An acyl carrier protein from Actinomycetes posed a mixed chemical problem: a small helical surface on which leucines and valines lie beside a serine and several acidic side chains. A binder had to cover the nonpolar patch without stranding its polar neighbours away from water.

Target sequence: MWDEPFEQLLRKHLSLLEDGDVITAETSLRDFGLDSLGVVELLSSLEQTYGVRFVDDALHLDNFATPGVLWDTLAAMRSPAG

Starting nanobody (VHH): QVQLQESGGGLVQAGGSLRLSCAASGSSIIFDVMDWDRQAPGKQRELVATIYSEGLALYADSVKGRFTISRDNAKNTVYLQMNSLKPEDTAVYYCNALLRYPDGGTAAYWGQGTQVTVSS

Every structure here was predicted, and every verdict on binding was computed from those models rather than measured. Numbering is sequential along each chain, not by an antibody scheme.

Initially, binder Val33 and Leu98 lay against target Ser36 and Leu37, binder Asp35 hydrogen-bonded to that serine, and binder Arg100 paired with target Glu41. Binder Leu58 sat among target Leu43, Leu59, Leu61 and Phe64, beside a backbone hydrogen bond from binder Tyr59 to target Leu61.

## Mutant 1

D35S+L58W+R100P was predicted to strongly destabilize the complex relative to the start. No reliable pose emerged. Shortening the partner of target Ser36, crowding the hydrophobic patch with tryptophan and removing the charge facing target Glu41 could each have contributed.

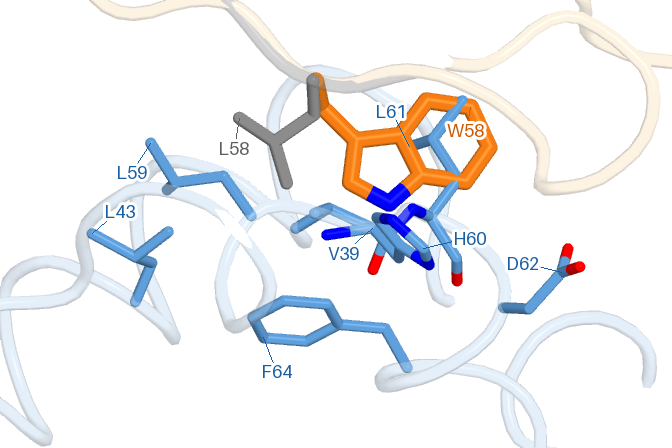
L58W laid onto the earlier pose near target Leu43, Leu59, Leu61 and Phe64, with the old side chain gray, the new one orange and target residues blue. Here and below, any dashes link polar atoms that lie close in one sampled model; the text follows the consensus of the predictions, so the two can differ.

## Mutant 2

Y101L, in CDR3, was predicted to stabilize the complex and became the running best. Neither tyrosine nor leucine touched the target consistently, so the contacts did not explain the gain.

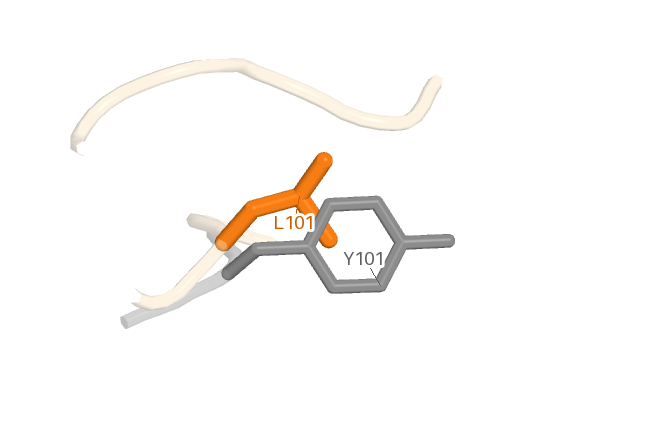
Y101L, with no target residue near enough to draw.

## Mutant 3

With L98S+R100N, the prediction was a large destabilization. Binder Leu98 had rested on target Asp35 and Leu37, while binder Arg100 reached target Leu37 and Glu41. The mutant could not be placed with confidence; its short polar side chains probably sacrificed both nonpolar cover and charge pairing.

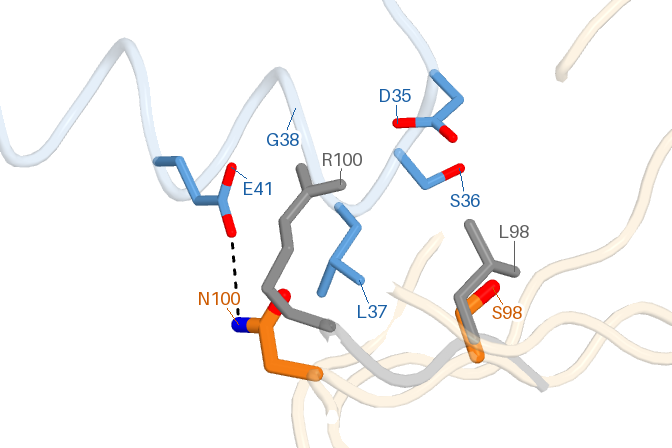
L98S and R100N with target Asp35, Ser36, Leu37 and Glu41.

## Mutant 4

R100K was predicted to destabilize the complex. Lysine kept both the contact with target Leu37 and the salt bridge to Glu41, so positive charge alone seemed insufficient. Arginine's flat guanidinium may offer a carboxylate better hydrogen-bond geometry.

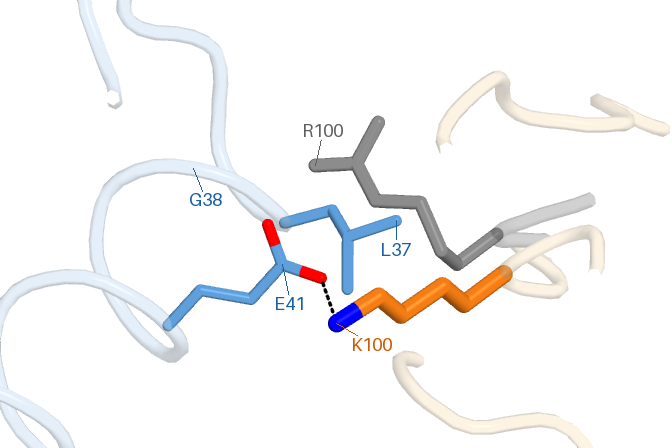
R100K beside target Leu37, Gly38 and Glu41.

## Mutant 5

L58M left predicted stability about the same and was not kept. In the running best, this CDR2 leucine touched target Leu59 and Leu61; flexible methionine also reached Val39, Leu43 and Phe64. Touching more of the patch brought no evident benefit here.

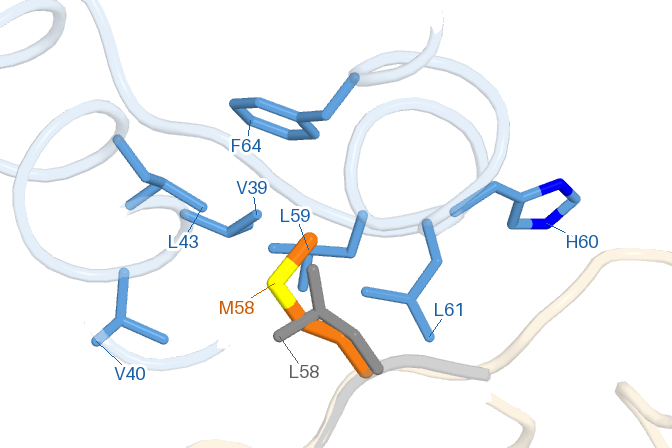
L58M among target Val39, Leu43, Leu59, Leu61 and Phe64.

## Mutant 6

Y52N+L99R was predicted to stabilize the complex greatly, and both mutations joined the running best. Binder Asn52 met target Val40 as tyrosine had, and Arg99, like the leucine before it, only grazed target Leu37. Binder Val33 gained target Val40 and binder Leu58 gained target Leu43, while binder Asp61 lost its backbone hydrogen bond to target Asp62. A smaller residue at 52 may have let the surfaces settle, or added positive charge may have suited the acidic target; neither was isolated.

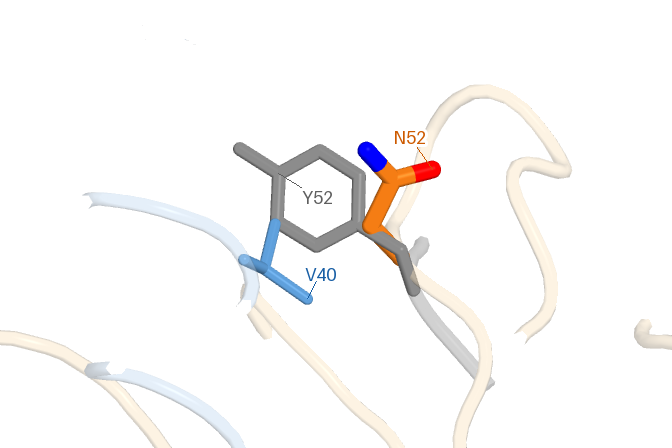
Y52N beside target Val40.

## Mutant 7

For T50L+Y59I+R100W, strong destabilization was predicted. Binder Trp100 lay against target Leu37 and Glu41 but could form no salt bridge, a plausible cost. Binder Leu50 pressed on target Ser36, Val39 and Leu61, where threonine had made little contact, and binder Ile59 preserved the backbone hydrogen bond. Binder Asp32 also lost target Leu37.

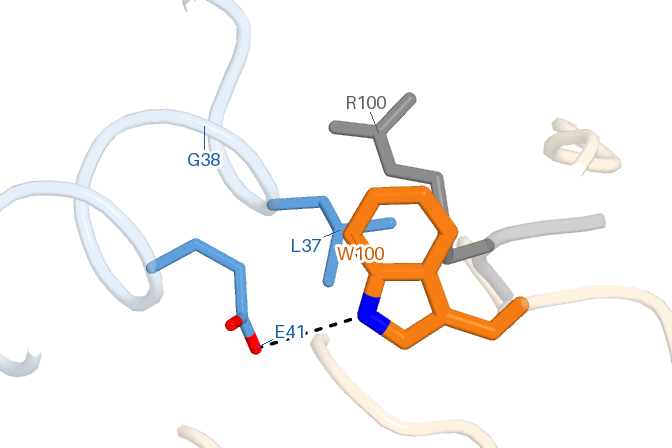
R100W with target Leu37, Gly38 and Glu41.

## Mutant 8

L58M+L98K+T106I made no appreciable difference to predicted stability and was set aside. Binder Met58 added target Val39, Lys98 kept leucine's contacts while hydrogen-bonding to target Ser36, and Ile106 reached target Leu37, which threonine had only brushed. Binder Val33 lost target Ser36. Gains and costs may have cancelled.

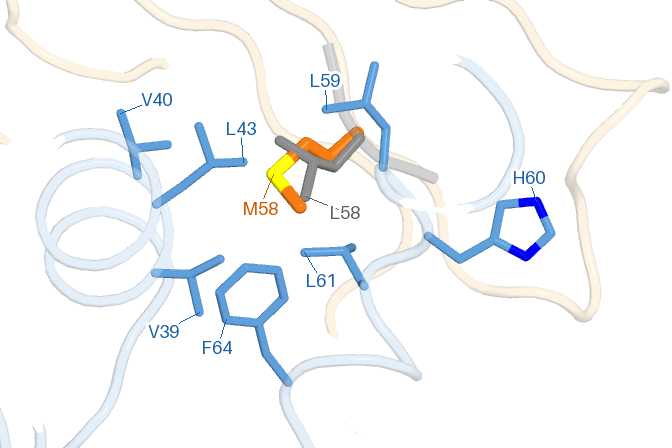
L58M near target Val39, Leu43, Leu59, Leu61 and Phe64.

## Mutant 9

T50V+S53R+L58M, all in CDR2, was predicted to stabilize the complex and became the running best. Valine, with a methyl in place of threonine's hydroxyl, settled against target Ser36 and Val40. Binder Met58 again added target Val39, and binder Arg53 made no lasting contact.

Elsewhere, binder Asp35 fitted against target Ser36 and binder Asp61 regained its backbone hydrogen bond, while binder Asp32, Val33 and Asn52 loosened from target Leu37, Ser36 and Val40, respectively. Since L58M alone had been neutral, the gain may have come from its companions or from the combination.

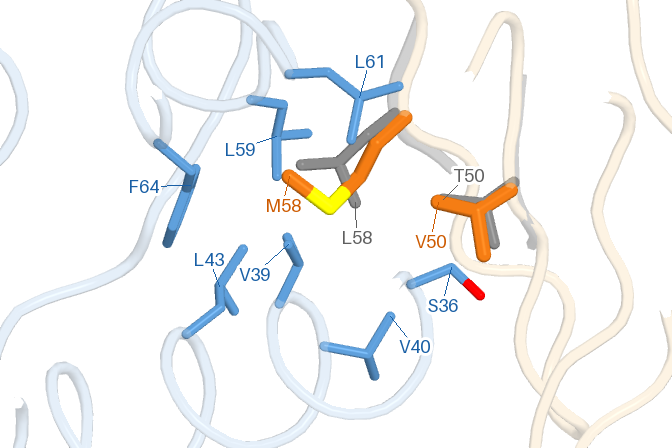
T50V and L58M with target Ser36, Val39, Val40, Leu43 and Leu61.

## Mutant 10

M58L+T106I destabilized the modelled complex. Binder Leu58 fell short of target Val39, and binder Val50 traded target Val40 for Leu61. The new contact between binder Ile106 and target Leu37 apparently did not compensate.

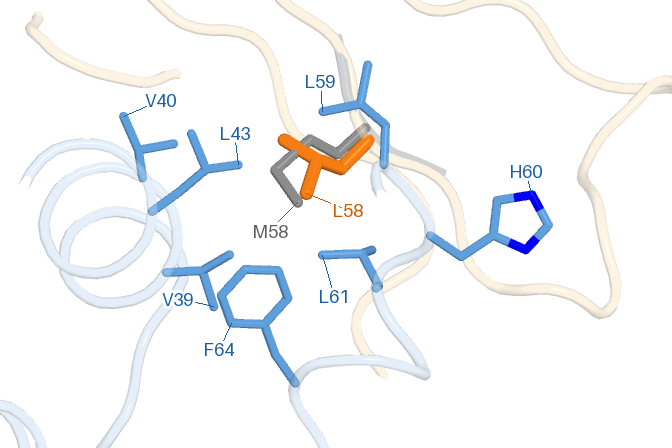
M58L among target Val39, Val40, Leu43 and Leu61.

## Mutant 11

D35Y+M58W+R99V was predicted to destabilize the complex severely, and no dependable pose was found. Bulky rings replaced both the hydrogen-bond partner of target Ser36 and the methionine in the hydrophobic patch, making crowding a likely cause. Binder Arg99 had scarcely touched the target.

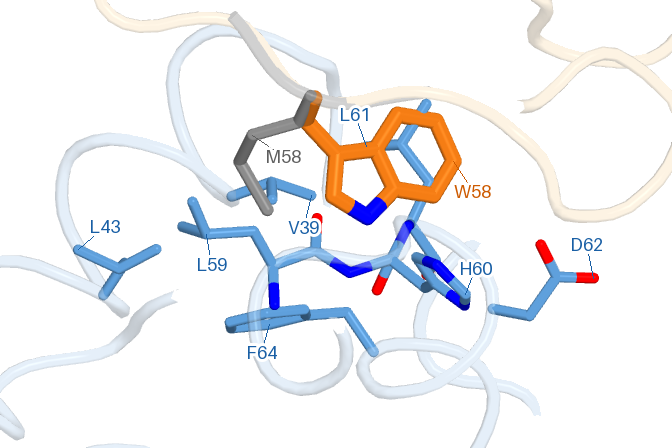
M58W laid onto the earlier pose near target Val39, Leu43, Leu61 and Phe64.

## Mutant 12

The prediction for M58L+L98G+R99L was a less stable complex. Glycine gave up the contacts of binder Leu98 with target Asp35 and Leu37, and may have loosened CDR3. Binder Leu58 lost target Val39 and binder Val50 lost target Val40, while position 99 stayed peripheral.

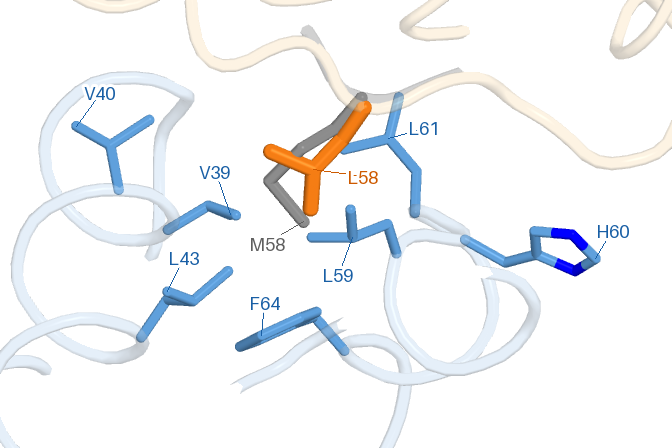
M58L with target Val39, Leu43, Leu59 and Phe64.

## Mutant 13

V33L, in CDR1, was predicted to destabilize the complex sharply. Leucine kept valine's contacts with target Leu37 and Val40 and added Ser36, but binder Val50 left target Ser36 and Val40 for Leu61. One extra carbon seemed enough to disturb the neighbouring fit.

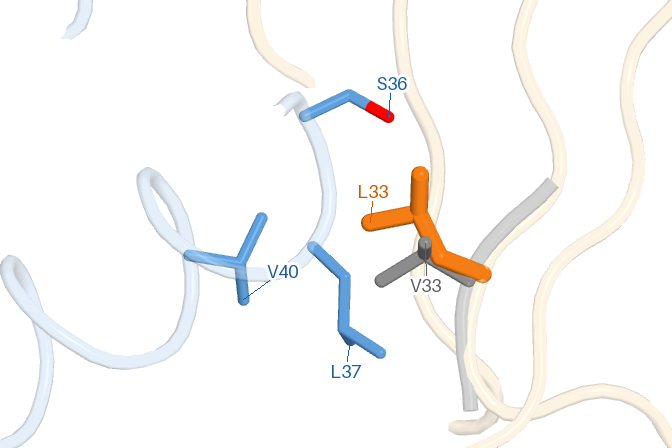
V33L beside target Ser36, Leu37 and Val40.

## Mutant 14

Predicted stability was essentially unchanged by N52E+R99I, and the running best stood. Binder Glu52 lay against target Val40, which asparagine had only skimmed, and binder Ile99 remained at the fringe of target Leu37. Binder Val50 again exchanged target Val40 for Leu61, so that shift did not always carry a penalty. Neither Asn52 nor Arg99 appeared indispensable to the binder.

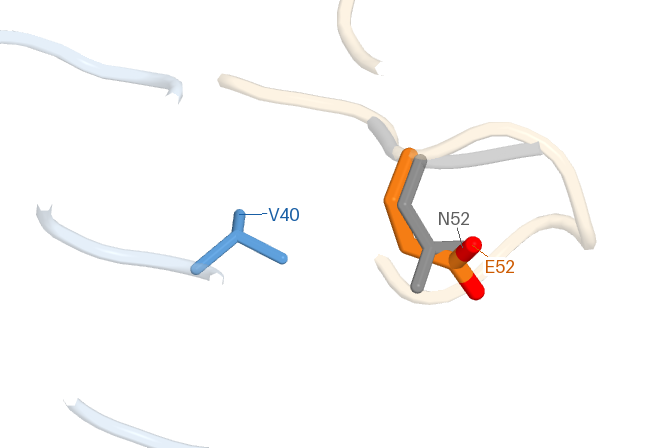
N52E next to target Val40.

## Mutant 15

R53I+M58L+T106V was predicted to destabilize the complex. Binder position 53 still had no steady partner, and binder Val106 gained target Leu37. Binder Leu58 and Val50 lost target Val39 and Val40, respectively. Poorer packing was one possible cause, and less positive charge near an acidic protein was another.

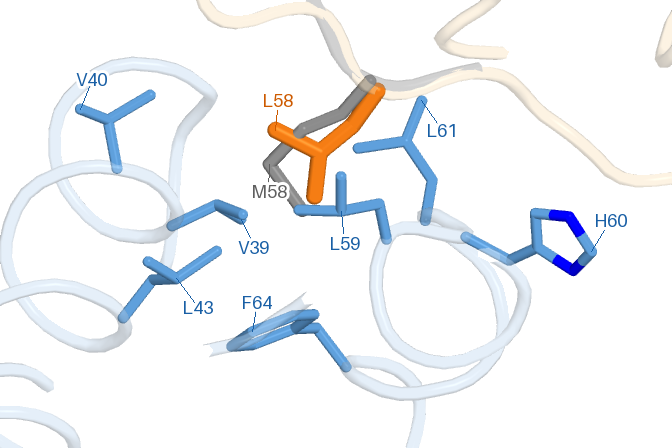
M58L near target Val39, Val40, Leu43 and Leu59.

## Mutant 16

A large predicted destabilization followed V33S+L56A+R99G, with no trustworthy pose. Binder Val33 had covered target Leu37 and Val40, and binder Leu56 had covered target Leu59. Serine and alanine offered less nonpolar surface, while glycine may have made CDR3 too flexible.

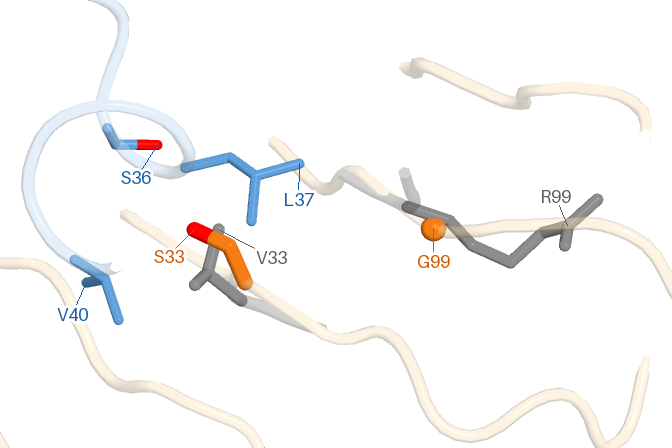
V33S and R99G laid onto the earlier pose beside target Ser36, Leu37 and Val40.

## Mutant 17

V33F was predicted to strongly destabilize the complex. The pose shifted, with the ring meeting target Val40, Leu43 and Ser44 and leaving Leu37. Target Ser36 lost binder Asp35 and Val50 and hydrogen-bonded to binder Asp37 instead, while binder Glu54 formed a salt bridge with target Arg53. The ring was probably too large for the original arrangement.

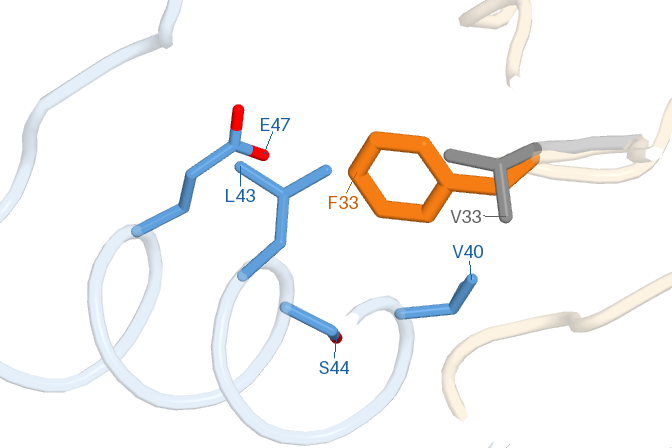
V33F, with the old binder laid onto the new pose, near target Val40, Leu43, Ser44 and Glu47.

## Mutant 18

M58L+R99H+T106V lowered the predicted stability of the complex. Binder His99 hardly reached target Leu37, binder Val106 rested on it, and binder Lys64 gained a hydrogen bond to target His60. These apparently did not offset binder Leu58 losing target Val39 and binder Val50 losing target Val40.

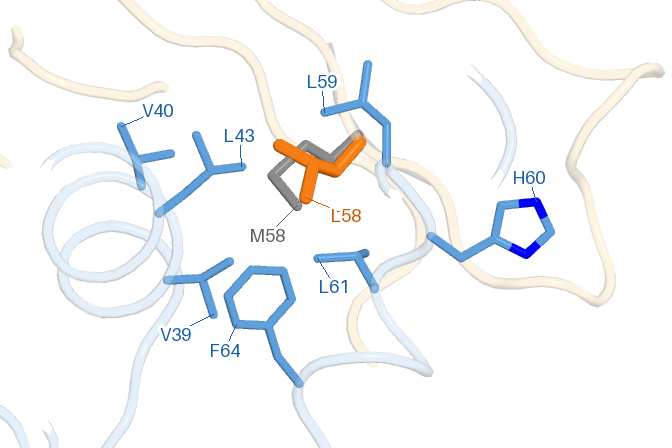
M58L amid target Val39, Val40, His60 and Leu61.

## Mutant 19

With D35L+L56F+R100Q, the complex was predicted to be greatly destabilized, and its pose was uncertain. Leucine's side chain could not hydrogen-bond to target Ser36, glutamine lacked a charge for target Glu41, and phenylalanine added bulk beside target Leu59. Their separate costs remained unknown.

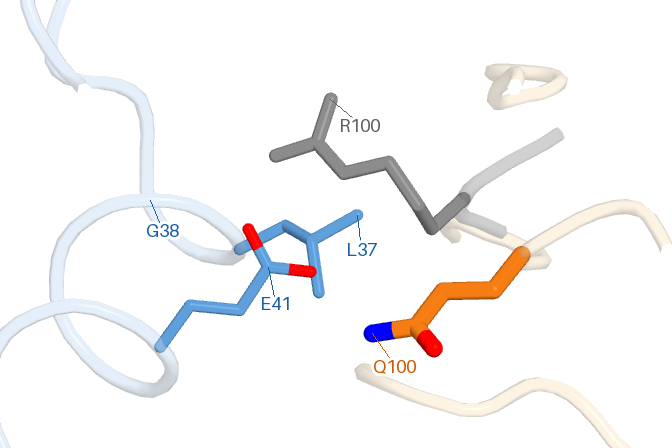
R100Q laid onto the earlier pose near target Leu37, Gly38 and Glu41.

## The overall best

Mutant 9 was the overall best, carrying T50V+Y52N+S53R+L58M+L99R+Y101L. Its confidently modelled complex was predicted to be far more stable than the starting one.

Final sequence: QVQLQESGGGLVQAGGSLRLSCAASGSSIIFDVMDWDRQAPGKQRELVAVINREGLAMYADSVKGRFTISRDNAKNTVYLQMNSLKPEDTAVYYCNALRRLPDGGTAAYWGQGTQVTVSS

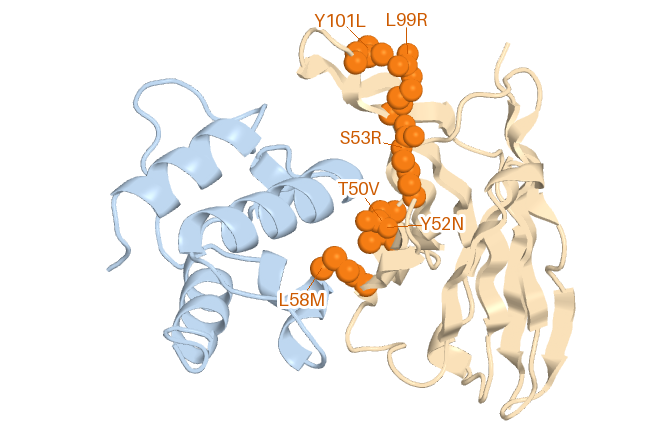
The whole final complex, with the target pale blue, the binder pale orange and side chains that differ from the start as orange spheres.

Around target Ser36, Leu37 and Val40, the predictions favored compact side chains: valine at binder position 33 and, less certainly, at 50, with binder Asp35 hydrogen-bonding to the serine. Binder position 98 appeared to need enough aliphatic length to cover target Leu37. For target Glu41, they favored arginine at binder position 100, even over lysine.

For the patch formed by target Val39, Leu43, Leu59, Leu61 and Phe64, they favored methionine at binder position 58, next to the backbone hydrogen bond from binder Tyr59. This preference seemed to depend on context: methionine was neutral at first, and although every later return to leucine fared worse, each came with other mutations. Binder positions 52 and 99 tolerated quite different side chains, and binder Leu101 helped without steady contact.

The predictions argued most clearly against enlarging binder Val33 or replacing Arg100. From combined mutations only, they also disfavored replacing binder Asp35, shrinking Leu98 or putting tryptophan at 58. Overall, they favored a close nonpolar fit with its polar partners intact over simply touching more of the target.